# Fitting a two-helix minibinder to a mycobacterial GntR-type protein

A surface that mixes oily and charged side chains poses two chemical problems at once. A binder must cover the hydrocarbon closely enough to exclude water, yet leave the charges either solvated or paired. The HTH gntR-type domain-containing protein of Mycobacterium sp. NAZ190054 offers such a site, largely helical, with leucines and methionines alongside arginines and aspartates.

Target sequence: MMREMIVSGEVGPGQQLKQRDLAARFGVSQTPIREALRRLEAEGLVVNDINRGATVALSRRTAAEDHGQVRASLESLAARLAAQQITAEEVDELRSMNAIMAVMNENHPGYAAANQRFHFKICEYARTPILMSLMRMMWQSILLGPMSTRAHRESWLQHERLIDALAAHDGQLAARIVYEHVLGHPPEGDFF

The starting design is a 63-residue minibinder with two helices: MSDEQLFLLLRFYREAARELIEIYMGDPSDDVKKQLRKIILMLDKKIQKIIEEIEREAEEASQ

The two are predicted to dock like this:
Amino acid sequence: MMREMIVSGEVGPGQQLKQRDLAARFGVSQTPIREALRRLEAEGLVVNDINRGATVALSRRTAAEDHGQVRASLESLAARLAAQQITAEEVDELRSMNAIMAVMNENHPGYAAANQRFHFKICEYARTPILMSLMRMMWQSILLGPMSTRAHRESWLQHERLIDALAAHDGQLAARIVYEHVLGHPPEGDFF
Amino acid sequence: MSDEQLFLLLRFYREAARELIEIYMGDPSDDVKKQLRKIILMLDKKIQKIIEEIEREAEEASQ
């Protein structure tokens, strides 16, 4: 349970883990909580900090996951904005781009560039130059590579679902689909 | 992730937060404002985590 809280992100890196609060939350005494914290510390998921006591460990892997969340959030905003004003002609263009990707396989040397152009085209339809600039910085950055290892067929189907949501002018659905597409899993808690 | 990559992330997150605040100040629809507020708060939280990691590493290196 406590490991699941850390894995799920309910208790984030650097956040203090007070034994009394955890004991009250789980309806148990502090003894099983103390043992659980000791086990998590042995696993490297908790560190004891002189000034803050037991805290969730920050790692370089956590920074990479944080960047993925930022990418997913920015692209989901672009999709929401695009859905508000996308035209039927622009929807047709996205479908044509996705159809081209469908006849490629992921080993085709042009696939990554085609996928990038698809995502950037959606941001173009959001008609927000500031957001396009942020997208360029993020995608041209040496910060991190793609987050997902999803199969080509699954990715193509997610693109089609996204296009359908855009065509329906359903900004909330479009944003959710993009978030899951980019990050590889659904958002935690109440999504936008 | 290298220390250089952490500093690049920090710079990008600060720039992104500043630019998203500008979009927010342009008075978009309520749904867009809600999403922007959540993204800006998320960026602030991640910025603080990176700053704390940098400070912790610097303290450990000085010992």
């Amino acid at each position: 349970m406590m490991r699941e809280m850390i894995v799920s992100g309910e208790v984030g890196p650097g956040q203090q883990l007070k034994q009394r609060d955890l004991a009250a939350r789980f309806g148990v005494s502090q003894t099983p909580i103390r043992e659980a914290l000791r086990r998590l510390e042995a696993e490297g998921l908790v560190v004891n900090d002189i000034n803050r006591g037991a805290t969730v460990a920050l790692s370089r892997r956590t920074a990479a996951e944080d960047h993925g969340q930022v990418r997913a959030s920015l692209e989901s905003l672009a999709a929401r904005l695009a859905a508000q004003q996308i035209t039927a002609e622009e929807v047709d263009e996205l479908r044509s781009m996705n159809a081209i990707m469908a006849v490629m396989n992921e080993n085709h040397p042009g696939y990554a560039a085609a996928n990038q152009r698809f995502h950037f085209k959606i941001c173009e339809y959001a008609r927000t130059p500031i957001l396009m600039s942020l997208m360029r910085m993020m995608w041209q950055s040496i910060l991190l590579g793609p987050m997902s290892t999803r199969a080509h067929r699954e990715s193509w189907l997610q693109h089609e679902r996204l296009i359908d949501a855009l065509a329906a002018h359903d900004g909330q659905l479009a944003a959710r689909i993009v978030y899951e597409h980019v990050l590889g899993h659904p958002p935690e808690g109440d999504f936008f | 992730m290298s220390d250089e990559q952490l500093f690049l992330l920090l710079r990008f997150y600060r720039e992104a937060a500043r630019e998203l605040i500008e979009i927010y100040m342009g008075d978009p629809s309520d749904d867009v404002k809600k999403q922007l507020r959540k993204i800006i708060l998320m960026l602030d939280k991640k910025i603080q985590k990176i700053i704390e990691e940098i400070e912790r590493e610097a303290e450990e290196a000085s010992q």

Each mutant is made from the running best and compared with it. All structures and rankings here come from computation, not from measurement in an assay.

## 1. Ser2 to His and Phe12 to Leu

Binder Ser2, in the N-terminal loop, grazes target Arg60, while Phe12, in the first helix, packs against target Met137 and Met138. Replacing them with histidine and leucine gives a poorer predicted binder. The mutant has no reliable pose, so its contacts cannot be read and neither change can be singled out.

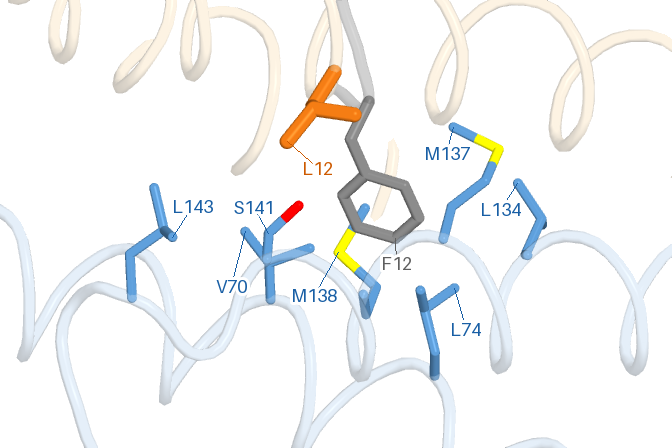
Phe12 to Leu near target Leu134, Met137 and Met138, with the old side chain gray, the new one orange and target residues blue. Here and below, any dashes link polar atoms that lie close in one sampled model; the text follows the consensus of the predictions, so the two can differ.

## 2. Glu60 to Ala

Binder Glu60, near the end of the second helix, has no lasting contact with the target. With alanine here, the design ranks lower. Its placement on the target is uncertain, and the contacts offer no explanation.

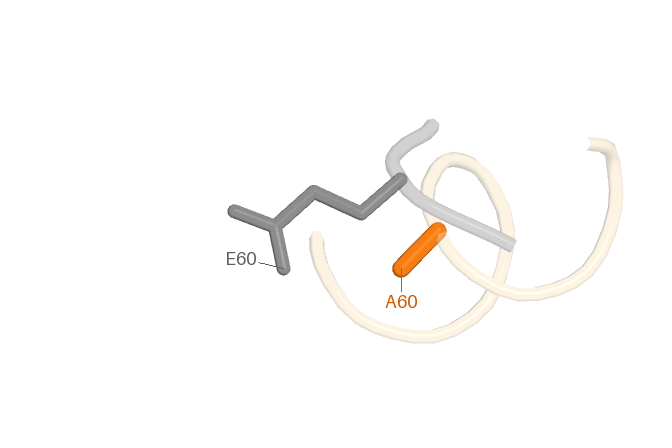
Glu60 to Ala, with no target residue close enough to be drawn.

## 3. Leu9 to Met and Leu20 to Ile

Both leucines belong to the binder's first helix: Leu9 rests on target His67, and Leu20 on target Leu74 and Leu134. The mutant ranks far lower. No dependable pose emerges. Isoleucine branches closer to the backbone than leucine and may fit this hydrophobic patch badly, but the methionine could also contribute.

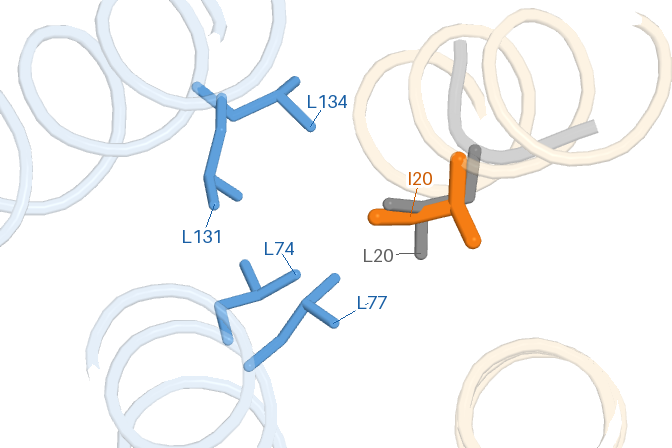
Leu20 to Ile near target Leu74 and Leu134, with the mutant laid onto the earlier design's pose.

## 4. Leu20 to Val

Binder Leu20, which spans target Leu74 and Leu134, now changes alone. Valine makes a much poorer predicted binder, again without a trustworthy pose. It is one carbon smaller, branches near the backbone and favors helices less, so it may lose both reach and helical stability.

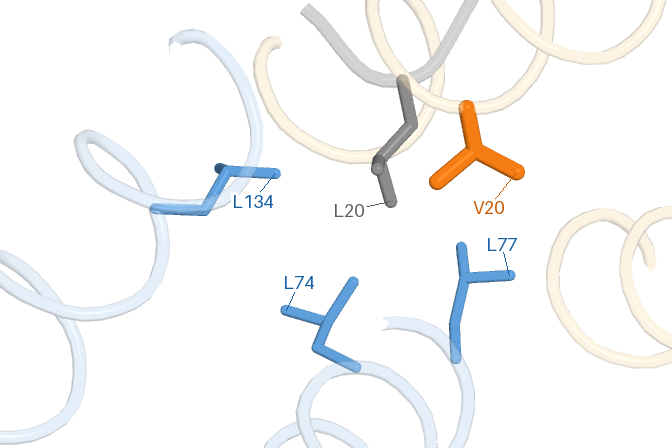
Leu20 to Val near target Leu74, Leu77 and Leu134.

## 5. Arg56 to Glu

Arg56, late in the binder's second helix, holds no steady contact with the target. Reversing its charge lowers the ranking. The mutant cannot be placed with confidence, and no specific interaction accounts for the drop.

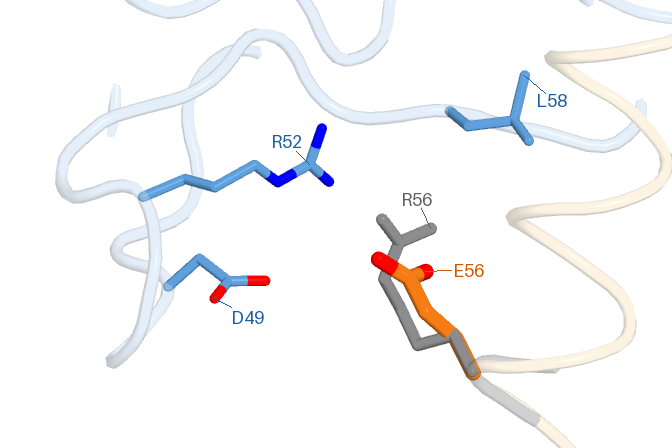
Arg56 to Glu near target Asp49, Arg52 and Leu58, with the mutant laid onto the earlier design's pose.

## 6. Ile23 to Met

Binder Ile23 lies toward the end of the first helix, against target Ile130. The methionine mutant ranks far higher and becomes the running best.

Met23 keeps the Ile130 contact and also reaches target Thr128, probably because its longer, flexible chain extends where a branched one cannot. The pose shifts, and binder Ile21, Arg37 and Ile54 pick up contacts with target Leu37, Ile33 and Ile50, respectively. The benefit may therefore reach beyond the local packing.

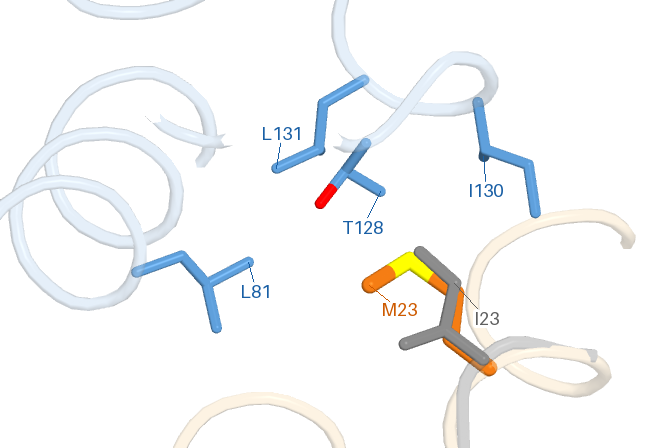
Ile23 to Met near target Thr128 and Ile130, with the old binder laid onto the new pose.

## 7. Leu6 to Gln and Met42 to Tyr

Binder Leu6, in the first helix, has no stable target partner; Met42, in the second, lies on target Gln69 and Val70. This pair of changes yields a far poorer predicted binder.

Gln6 finds no partner either. Tyr42 keeps both contacts and adds a hydrogen bond to Gln69, but the pose moves, parting binder Phe12 from target Leu134 and costing binder Ile21 and Arg37 their contacts. The rigid ring may be hard to accommodate, although its effect cannot be separated from that of Gln6.

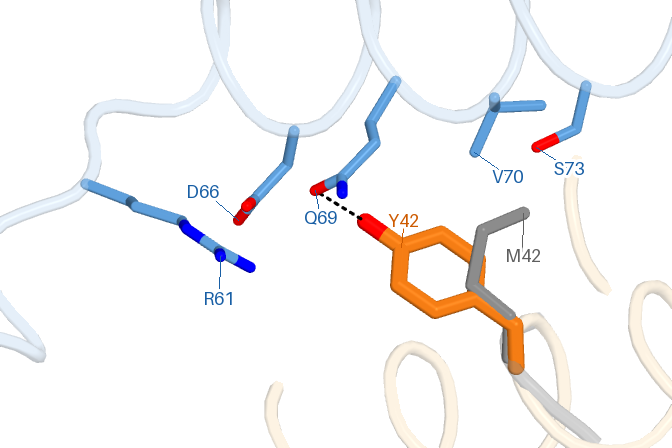
Met42 to Tyr near target Gln69, Val70 and Ser73.

## 8. Glu19 to Ala and Asp31 to Ser

Binder Glu19 leans on target Ile130 from the first helix, and Asp31, early in the second, only brushes target Arg80. The ranking is essentially unchanged, and the running best stays.

In a shifted pose, Ala19 packs on target Leu134, while Ser31 remains at the fringe of Arg80. Neither acid seems essential here. The same Phe12, Ile21 and Arg37 contacts disappear as in mutant 7, so their loss alone is unlikely to explain that result.

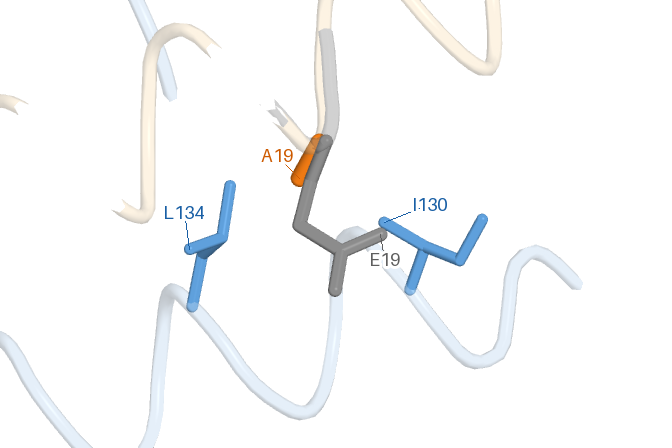
Glu19 to Ala near target Ile130 and Leu134, with the old binder laid onto the new pose.

## 9. Leu20 to Val with Met23 present

In the running best, binder Leu20 packs on target Leu74. Shortening it to valine sends the design far down the ranking.

Val20 hardly reaches target Leu74 or Leu134. As the binder moves, its Phe12 and Ala16 also lose Leu134, and a new salt bridge from binder Asp31 to target Arg80 fails to compensate. Together with mutants 3 and 4, this suggests that the patch needs leucine's reach and shape, beyond hydrophobicity alone.

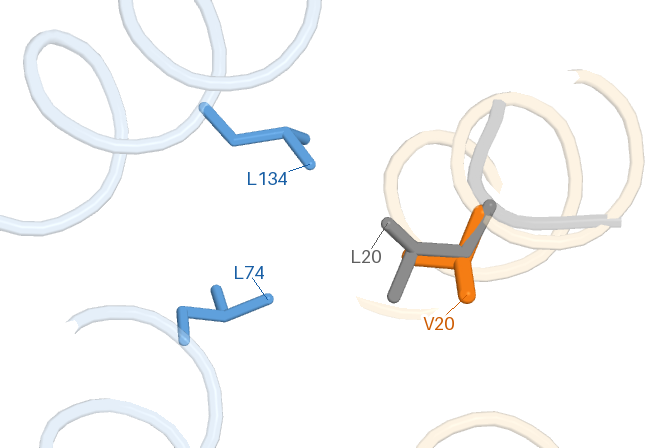
Leu20 to Val near target Leu74 and Leu134, with the old binder laid onto the new pose.

## 10. Phe12 to Met and Asp31 to Lys

Binder Phe12 now covers target Leu74, Leu134, Met137 and Met138, while Asp31 skims target Arg80. The mutant is a poorer predicted binder.

Met12 keeps the two methionines and adds target Ser141, but gives up both leucines. Lys31 brings a positive charge near Arg80. In the altered pose, binder Tyr13 gains a hydrogen bond to target His67, and binder Gln35 stops packing on Arg80. Lost packing, charge repulsion or both could be responsible.

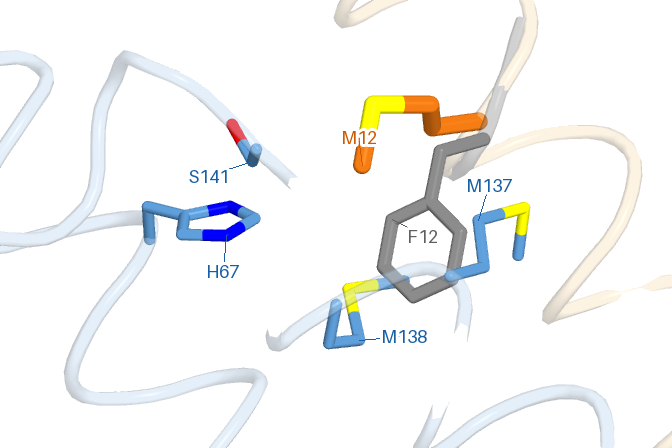
Phe12 to Met near target Met137, Met138 and Ser141, with the old binder laid onto the new pose.

## 11. Glu19 to Leu and Leu36 to Glu

Binder Glu19 contacts target Ile130, and Leu36, in the second helix, sits on target Leu77. With the acid and the leucine exchanged, the design ranks much lower.

Leu19 touches both Ile130 and target Leu134, and Glu36 still lies against Leu77. A carboxylate on a hydrophobic surface sheds water without gaining a partner, which makes Glu36 the likelier cause, though it is not tested alone.

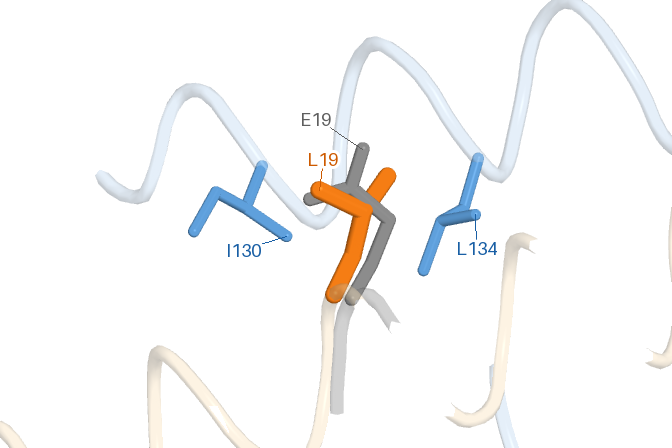
Glu19 to Leu near target Ile130 and Leu134.

## 12. Gln5 to Glu

Binder Gln5, early in the first helix, makes no persistent target contact. Glutamate in its place ranks lower. The pose shifts, and Glu5 just brushes target Ile142 and Leu143. Neither side chain can pair with its charge, which may explain the penalty.

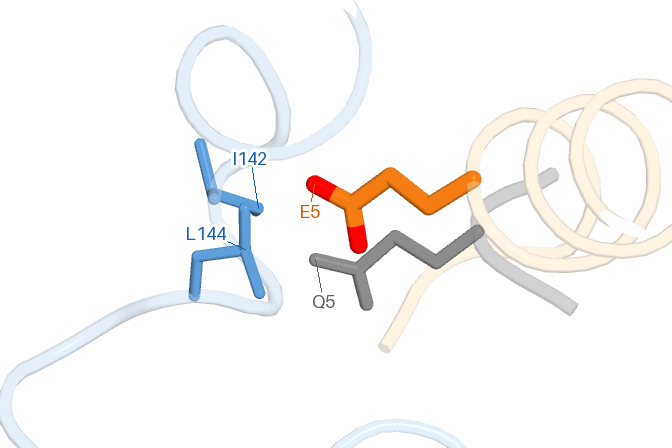
Gln5 to Glu near target Ile142 and Leu144.

## 13. Leu6 to Lys and Glu53 to Asp

Binder Leu6 has no steady hold on the target, and Glu53, in the second helix, makes only glancing contact with target Arg61. The result is a much poorer predicted binder.

Neither new residue engages the target. The pose changes, and among the lost contacts is that of binder Met1 with target Ala63. Aspartate favors helices less than glutamate, and both mutants lacking Leu6 fare badly, so the binder's own structure may suffer. The contacts leave the cause open.

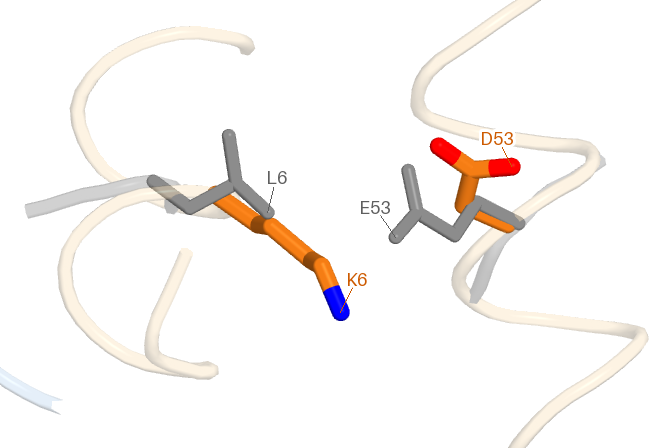
Leu6 to Lys and Glu53 to Asp, with the old binder laid onto the new pose and no target residue close enough to be drawn.

## 14. Gln5 to Glu and Phe12 to Leu

Binder Gln5 lacks a regular partner, whereas Phe12 lies across target Leu74, Leu134, Met137 and Met138. Changed together, they give a better predicted binder, and both are carried into the running best.

Glu5 now forms a salt bridge with target Arg60 and packs on target Ile142, while Leu12 retains only the two methionines. Binder Met1 also meets Arg60, and binder Tyr13 packs on and hydrogen-bonds to target His67. The Ile21, Arg37 and Ile54 contacts gained in mutant 6 are lost.

Glu5 alone ranks lower, as does Leu12 with His2 in the starting design. The smaller residue at position 12 may let the helix settle where the glutamate can pair its charge.

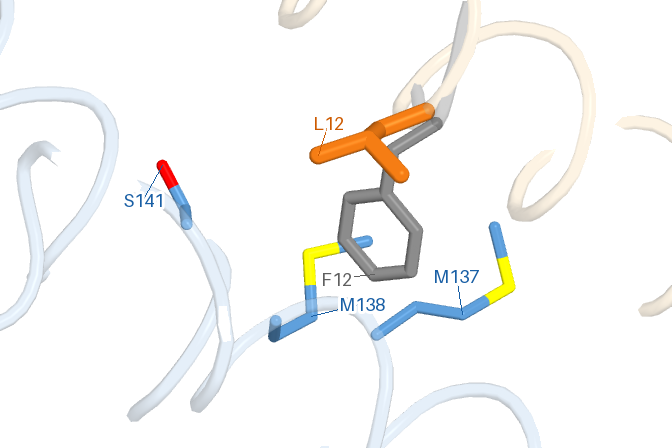
Phe12 to Leu near target Met137, Met138 and Ser141, with the old binder laid onto the new pose.

## 15. Arg56 to Tyr

In the new running best, binder Arg56 packs on target Ala57. The tyrosine mutant ranks far lower.

Tyr56 lies on target Gly14 instead. With the shift in pose, binder Glu53 loses a hydrogen bond to the backbone of target Leu58, and binder Met1 and Gln35 lose packing on target Arg60 and Arg80, respectively. Since glutamate also ranks lower here, arginine's positive charge or long, flexible chain may help seat this end of the helix.

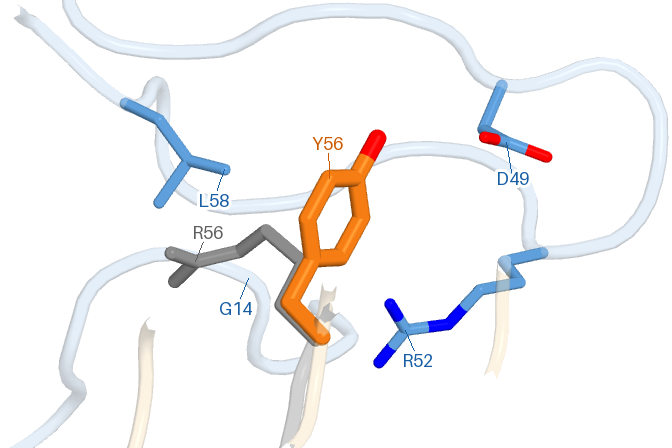
Arg56 to Tyr near target Gly14, Asp49, Arg52 and Leu58, with the old binder laid onto the new pose.

## 16. Lys46 to Ile and Lys49 to Arg

Both lysines, in the binder's second helix, form salt bridges with target Asp66. Lys46 also packs on Asp66 and target Gln69, and hydrogen-bonds to the latter. This mutant ranks higher and takes over as the running best.

Ile46 simply packs on Asp66. Arg49 preserves a salt bridge, packs on target Pro13 and hydrogen-bonds to its backbone. The pose adjusts, pairing binder Glu52 with target Arg52, while binder Ala16 leaves target Leu134. One cation may be enough for Asp66, and arginine's broad guanidinium group can serve two partners, but neither change is tested separately.

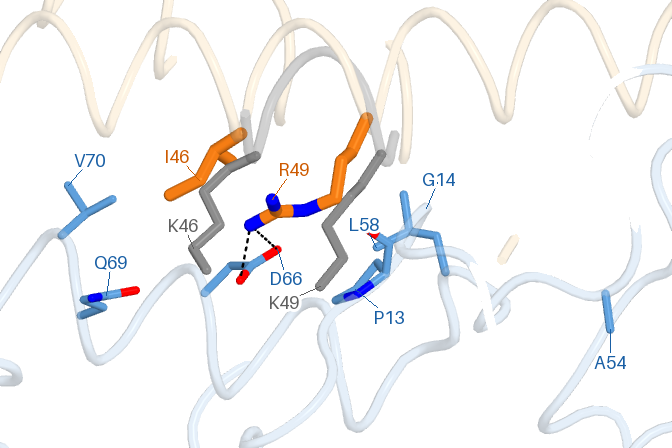
Lys49 to Arg and Lys46 to Ile near target Pro13, Asp66, Gln69 and Val70.

## The final design

Mutant 16 is the best overall. It carries Glu5, Leu12, Met23, Ile46 and Arg49, ranks far higher than the starting design and has a confidently predicted interface.

Final sequence: MSDEELFLLLRLYREAARELIEMYMGDPSDDVKKQLRKIILMLDKIIQRIIEEIEREAEEASQ

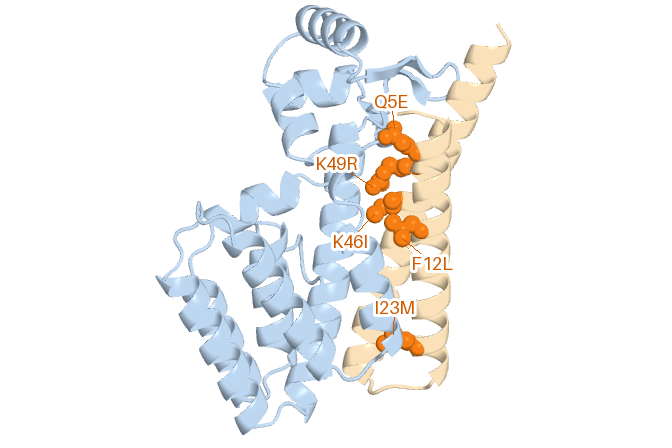
The whole final complex, with the target pale blue, the binder pale orange and the side chains that differ from the start as orange spheres.

## What the predictions favor at this site

The predictions favor a closely fitted hydrophobic center. The clearest preferences are leucine at binder position 20, against target Leu74 and Leu134, and methionine at 23, against target Thr128 and Ile130. Binder Leu12 covers target Met137 and Met138, and Tyr13 engages target His67. From the second helix, Leu36, Ile39, Met42 and Leu43 cover the strip formed by target Val70, Ser73 and Leu77, although none is varied alone.

Around this center, the favored polar groups have partners. Binder Glu5, accompanied by Leu12, pairs with target Arg60, and Arg49, accompanied by Ile46, links target Asp66 and Pro13. The unvaried Gln35 hydrogen-bonds to target Ser76 and Arg80. Positions 19 and 31 tolerate alanine and serine together.

The predictions argue against valine at binder position 20 and against trading Arg56 for glutamate or tyrosine. Less certainly, they disfavor isoleucine at 20, tyrosine at 42 and unpaired acids against hydrophobic target residues. Even binder residues without steady target contacts, such as Glu60 and perhaps Leu6, are not free to change.